The target is an RloB domain-containing protein from Bacteroidota.

Target sequence: MGRERVEFLRESNSVNKEKIFVLAFEGNATEEKYFQSFKDSVKFNDEQVFLKLLTRHKKDTKSAPNHVFAKLKREAKDEYTFGKDDELWMIIDTDKWQNIPKIAEDCVKENNMFMAVSNPCFEFWLLLHIKNITEYSPDEQKEIFANSKLSKHGKTYVERKLTEILGSYNKTNPLPNRFLGGLKLAIDQAKKLDNGEEPFPSQLGSHVYKLIEKIKSPND

Starting nanobody, numbered sequentially along the chain: QLQLVESGGGLVQAGGSLRLSCTASGRGFAMGWFRQGPGKEREFVARIFTSSGSTYYADSVKGRFTISRDNAKNTLYLQMNSLKSEDTAVYYCAAMRGNDYDNKNRYNSWGKGTRVTVSS

Structure prediction before any mutation:
């Protein structure tokens, strides 16, 4: 099953696809559903890019970044049709993991492995689609960065901001099509937040835009 | 981008030693040395990660070359021992400040290079 799926990445091309991107997620549904909706949208460069999303199985009990890293490395080693110029990406939140700097170093050791880190979390990348971050005061931006739960019901500060704007937000059913219309806004904001000097954002930011720019349709 | 200036290149006999230096205008996530021999592609030599201090070497230089960094002087070193004629190259200091996803070796700051010639 797994070998057959990877081998078909090269064989299923009805157009000249130049590059394969394989994405792995740290184990929540939000990121995977977002990229699936993106892949199904007109925003995706389906003529030149093949995008493979590594699905988390219910029996997978590990979600730490080094387990995601190991999963990506194994996929690359096991697939003789998987070219060395193809890109392997981990989608990671900073607010959940302490060893992101070590994972950044490990990615450098692998020529085609990358990470798209969001600080504090992927929901901040979603927020950038629908709200200009500069509309928040410096104190509000500190609360976004801290992203604390303010009640025992478990919603984080960023999730509450999404709810305020959208009327509802559920991390297990985020309804990603609501965000894709604002993709350009998200990219532009994430670029402005990126100082260009770090392998991942140590302040509010998201490097997901760097991945998106490689896989989106040419500027429309 | 960092400004990087190499020094310490020159002529040396086989079996000899040489130390290269690279002064930097700031810190990168990683710093390293590359080299380009006559008619050859530029190749990786050594890397040091700035925060962890972890090092990595190309197989061709492992055991003979040592990369190190002086944090106070913002200076990167390459100690080259037991030099061979195939070590003849222009040596480049390089740094990673962020991730350069369009550059396959990820280094986005480069020095102008210093020439090392190993005579037989």

All structures and effects on binding described here are a model's predictions, presumably reasonable but not measured.

The first variant is S54N/Y101F. Binder S54 grazes target E105, while binder Y101 lies against target W89, F114, K210 and K214 and hydrogen-bonds to the M115 backbone. Predicted engagement of the target intensifies, and this becomes the working design. N54 hydrogen-bonds to E105. F101 occupies a different patch, target A104, C107, V108, M115 and P199, and binder D102 settles against target K210. Without its hydroxyl, the ring probably prefers this nonpolar surface, although either edit could supply the gain.

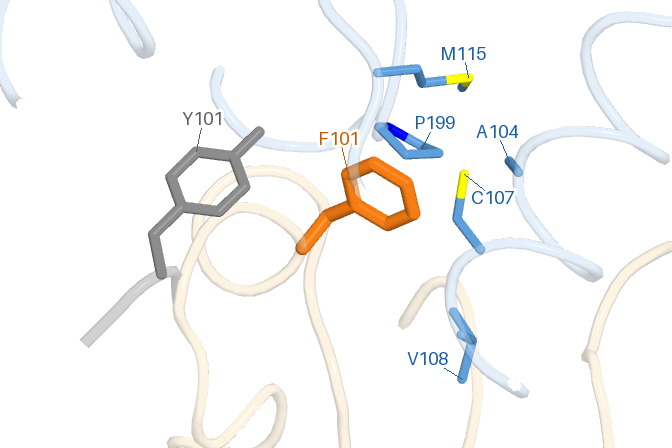
Y101F beside target A104, C107, V108, M115 and P199, with the old binder laid onto the new pose (old side chain gray, new orange, target residues blue). Each close-up shows one of several predicted models, with close polar atoms joined by dashes; the text goes by what most predictions agree on, which may be fewer bonds.

In G98D/D102L/R106Q, the original G98 shares a backbone hydrogen bond with target G196, and D102 touches target W89 and K210. R106 hydrogen-bonds to the target backbone at C107, E110 and M113 and rests on F114. The model reports greatly impaired binding, and the edits are dropped. No reliable pose emerges. Glutamine plausibly cannot replace arginine's spread of hydrogen-bond donors, but the other edits may share the blame.

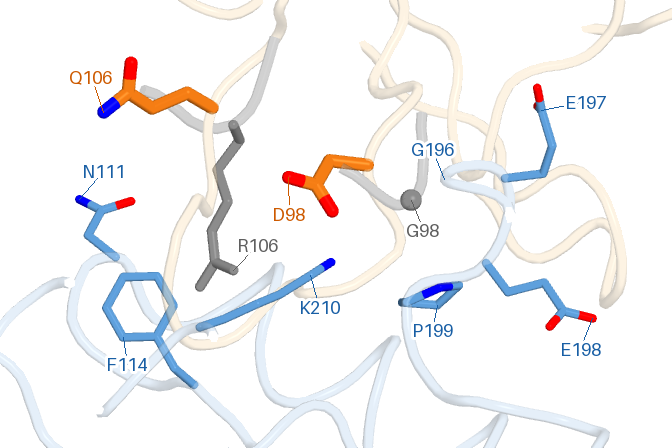
R106Q and G98D laid onto the earlier pose, near target N111, F114, G196, E197, P199 and K210.

G28A adds a methyl group at a binder position with no lasting target contact. It would seem that the edit leaves predicted affinity about where it was, and glycine stays. Alanine makes no steady contact either, and the backbone bond between binder G98 and target G196 disappears at no evident cost.

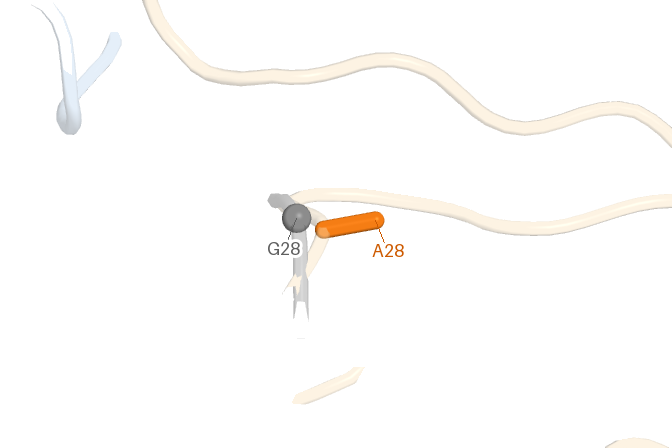
G28A, with no target residue near enough to draw.

D102N/K104I/R106N alters binder residues that touch target W89 and K210, target D85, and the target backbone around E110, respectively. Computed engagement wanes sharply, and the working design stands. The model cannot place this variant with confidence, so its contacts are unknown. Losing the arginine is again a reasonable suspicion, though not separable from the other changes.

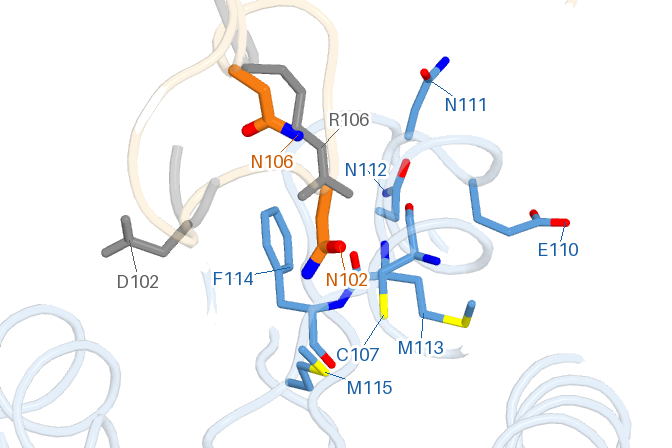
D102N and R106N laid onto the earlier pose, near target C107 and E110 through M115.

N103G removes a binder side chain that only brushes target F114 and K214. Model output indicates impaired binding, so asparagine is retained. G103 still skims F114, but binder N99 trades target G196 for P199 and H207, and binder F101 loses target A104. Glycine's flexibility may unsettle the loop that presents these neighbours.

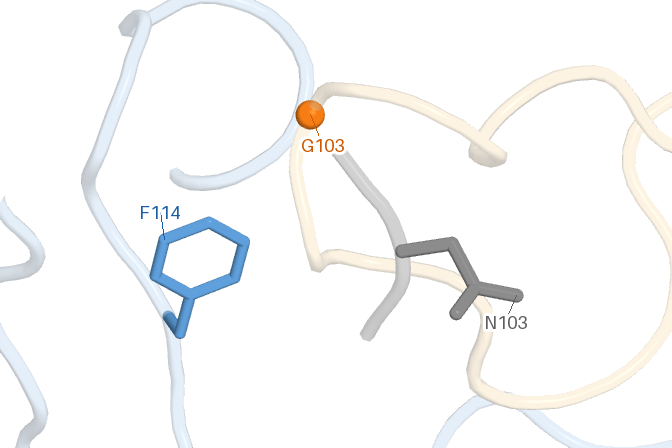
N103G beside target F114, with the old binder laid onto the new pose.

R97T replaces a binder arginine that forms a salt bridge with target E197. Expected affinity appears to stay about level, and the edit is not adopted here. T97 only grazes target G196 and E197, while binder G98 gains a backbone hydrogen bond with E197. The new bond may compensate, or the salt bridge may have been worth little.

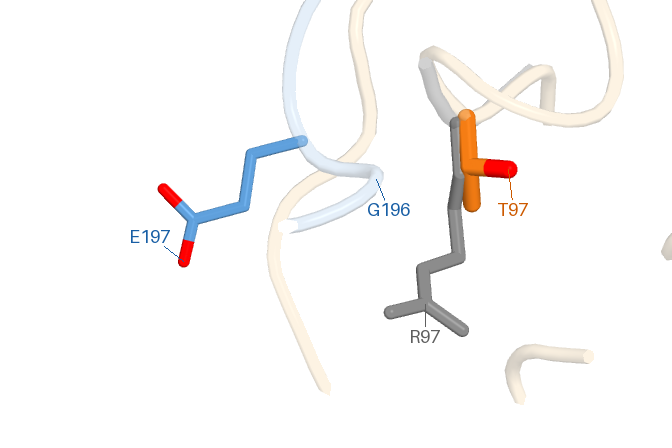
R97T beside target G196 and E197.

F101Y/D102G restores the hydroxyl to the ring lying by target V108 and P199, and removes the side chain touching target W89 and K210. Modelled engagement wanes, and neither edit is kept. Y101 returns to target W89, F114 and K210, G102 makes scant contact, and binder G98 and N99 lose their backbone bonds to target G196. The likely cost is that the ring vacates its nonpolar patch, though the glycine may also loosen the loop.

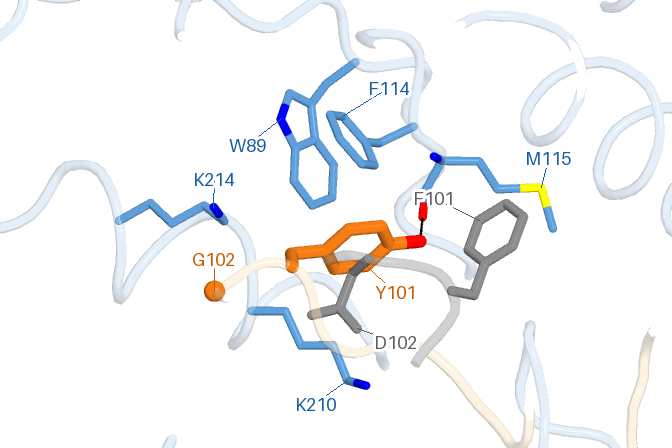
F101Y/D102G near target W89, F114, M115, K210 and K214, with the old binder laid onto the new pose.

D102F changes only the binder aspartate beside target W89 and K210, whose backbone hydrogen-bonds to target K214. The model returns improved binding, making this the working design. F102 keeps those contacts and adds target P199 and H207, while binder F101 gains target F114. A ring probably suits this site because tryptophan, proline and the hydrocarbon stem of lysine offer broad nonpolar surfaces, despite the positive charges nearby.

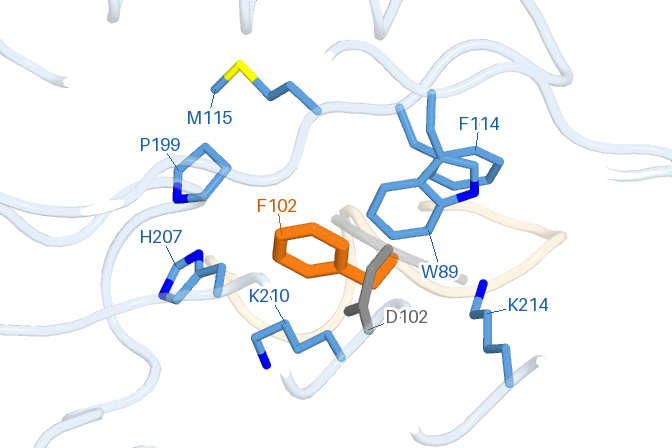
D102F among target W89, F114, M115, P199, H207, K210 and K214.

Next comes Y56D/R97T/K104R. Binder Y56 touches and hydrogen-bonds to target K109, R97 now only skims target G196 and E197, and K104 pairs with target D85 close to the like-charged K84. It would seem that the edits leave predicted affinity higher, and all three enter the working design. D56 forms a salt bridge with K109, T97 grazes G196, and R104 rests on target E87. Better charge pairing at K109 and less repulsion from K84 are both plausible, but neither is isolated.

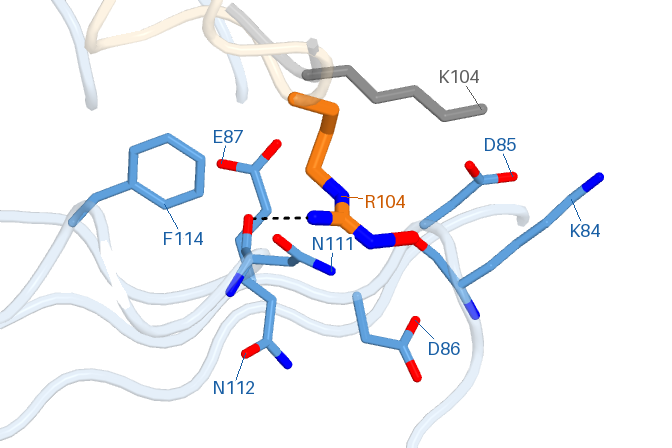
K104R near target K84 through E87, N111, N112 and F114.

R106L replaces the binder arginine that lies on target F114 and bonds to the backbone of C107, E110 and M113. Engagement wanes in the prediction, and arginine stays. Leucine merely brushes target V108. Its side chain cannot donate hydrogen bonds, which suggests that this site needs donors for its backbone carbonyls more than nonpolar bulk.

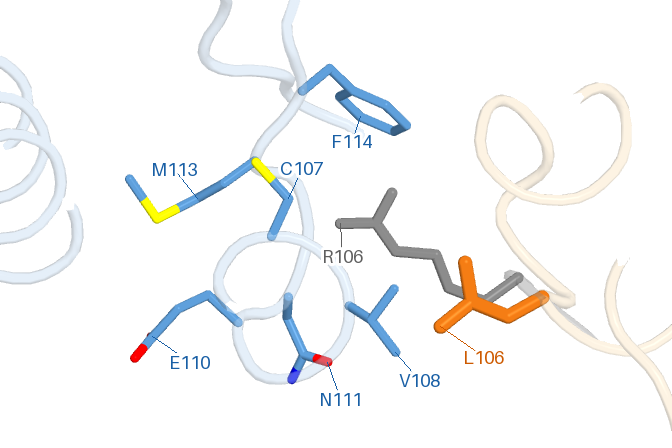
R106L near target C107, V108, E110, N111, M113 and F114.

D56Y/F102N exchanges the binder's salt-bridge partner for target K109 and its ring against target W89, P199, H207 and K210. Model output shows impaired binding, and the variant is set aside. Y56 finds no stable contact. N102 reaches target W89, F114 and K210 and hydrogen-bonds to the M115 backbone, but gives up P199 and H207. That bond apparently does not repay the combined loss of ring and salt bridge.

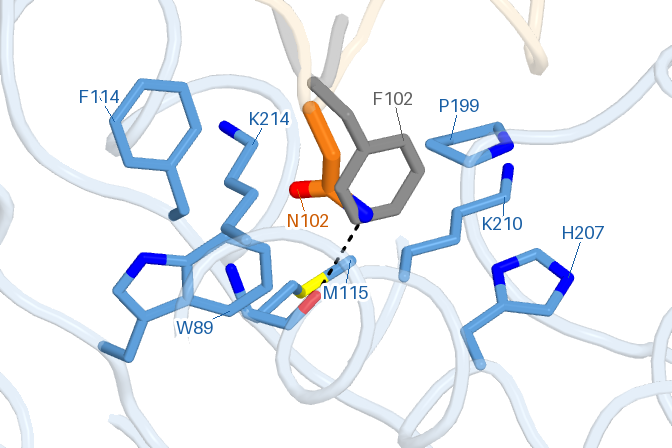
F102N among target W89, F114, M115, P199, H207, K210 and K214.

In F29L/T97S/F102D, the original F29 sits on target A104 and P199, T97 grazes target G196, and F102 fills the site by target W89. Computed affinity comes out far lower, and the working design is unchanged. The binder shifts: D102 has no steady partner, S97 makes only glancing contact, and L29 spreads onto target E105 and V108. Removing two rings that both meet P199 may deprive the pose of its anchorage.

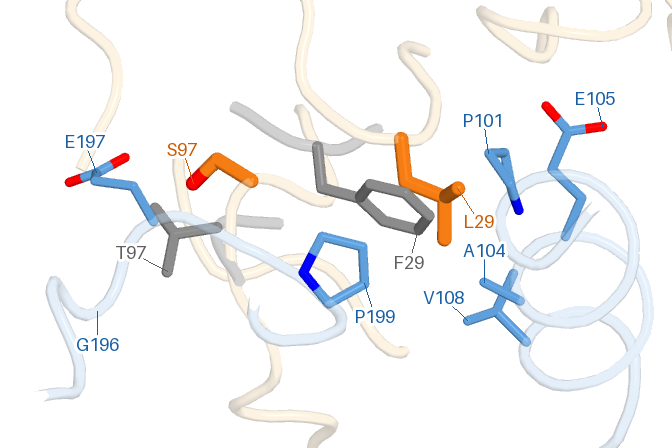
F29L and T97S near target P101, A104, E105, V108, G196, E197 and P199.

F29L alone swaps the binder ring on target A104 and P199 for a smaller, branched side chain. Predicted engagement wanes, so phenylalanine remains. L29 keeps only P199, and binder G98 loses its backbone bonds with target G196 and E197. The ring may both cover the target helix and brace the neighbouring binder loop.

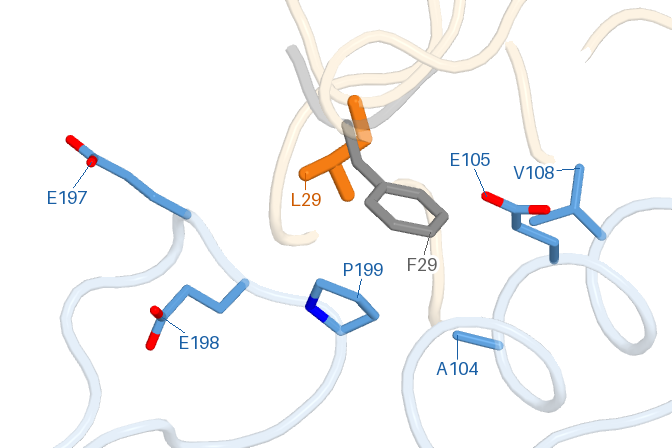
F29L near target A104, E105, V108 and E197 through P199.

F49V shortens a binder residue lying across target E105 and V108. The model points to impaired binding, and the edit is discarded. V49 reaches only E105, and binder D56 loses its salt bridge to target K109. Valine is nonpolar too, but seems too short to span this turn of the helix.

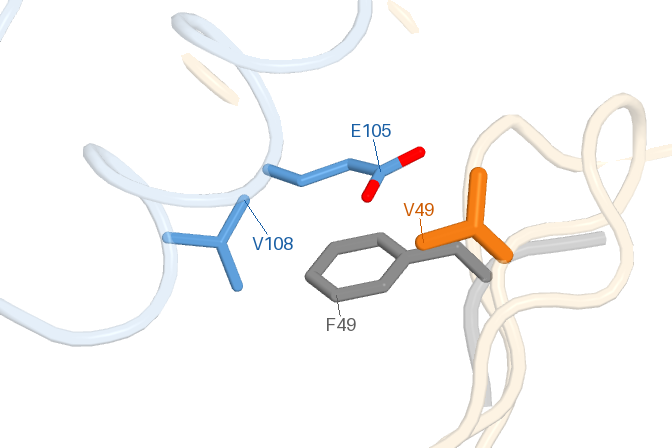
F49V beside target E105 and V108.

N99H edits a binder asparagine that lies against target G196, bonds to it backbone to backbone, and hydrogen-bonds to target K210. It would seem that modelled affinity remains about where it was, and N99 is kept. Histidine preserves the K210 bond and touches target D194 and G196, but the backbone bond is lost. These changes may roughly cancel.

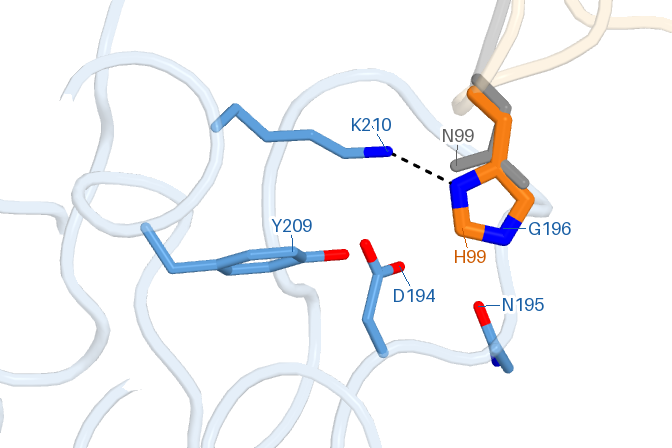
N99H near target D194, N195, G196, Y209 and K210.

D56N/N99D moves a negative charge from the binder residue paired with target K109 to the one bonded to target G196 and K210. Predicted engagement persists essentially unchanged, and the edits are not carried forward. N56 touches K109 without a salt bridge, while D99 gains one with K210 but approaches the like-charged target D194. The effects may offset each other, or each may be small.

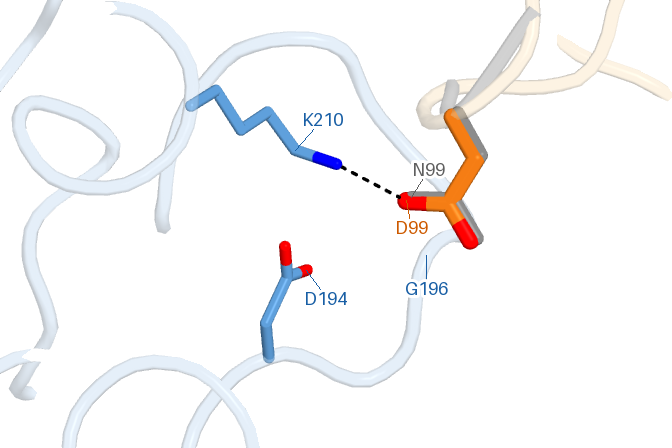
N99D beside target D194, G196 and K210.

The best design overall carries S54N/Y56D/R97T/Y101F/D102F/K104R. It is predicted to bind far better than the starting nanobody, with a confidently modelled interface.

Final sequence: QLQLVESGGGLVQAGGSLRLSCTASGRGFAMGWFRQGPGKEREFVARIFTSSGNTDYADSVKGRFTISRDNAKNTLYLQMNSLKSEDTAVYYCAAMTGNDFFNRNRYNSWGKGTRVTVSS

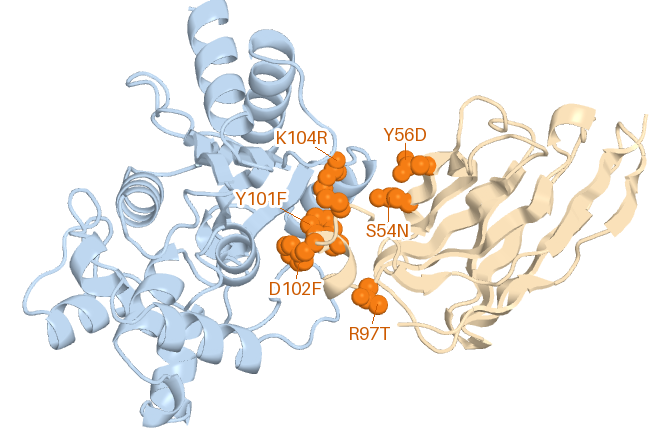
The whole final complex, with the target pale blue, the binder pale orange and the side chains that differ from the start as orange spheres.

The predictions favor a binder that covers this target's nonpolar surfaces with aromatic rings. Binder F101 occupies the patch between target V108 and P199, and F102 the adjoining site at W89, H207 and K210. Binder F29 and F49 extend the cover over target A104, E105 and V108, where the smaller leucine and valine fall short.

Around this core, the predictions favor arginine at binder position 106, donating hydrogen bonds to the target backbone, and asparagine over glycine at 103. Binder N54, D56 and R104 provide polar partners for target E105, K109 and E87, though each arrives alongside other edits and its own worth is uncertain. Binder positions 28, 97 and 99 tolerate the substitutions tried, with every residue at 99 keeping a polar link to target K210.

The changes to avoid, by these predictions, are shrinking the rings at 29 and 49, replacing R106, putting glycine at 103 or a small polar residue at 102, and probably restoring the hydroxyl at 101, which appears to draw that ring into the site that F102 fills.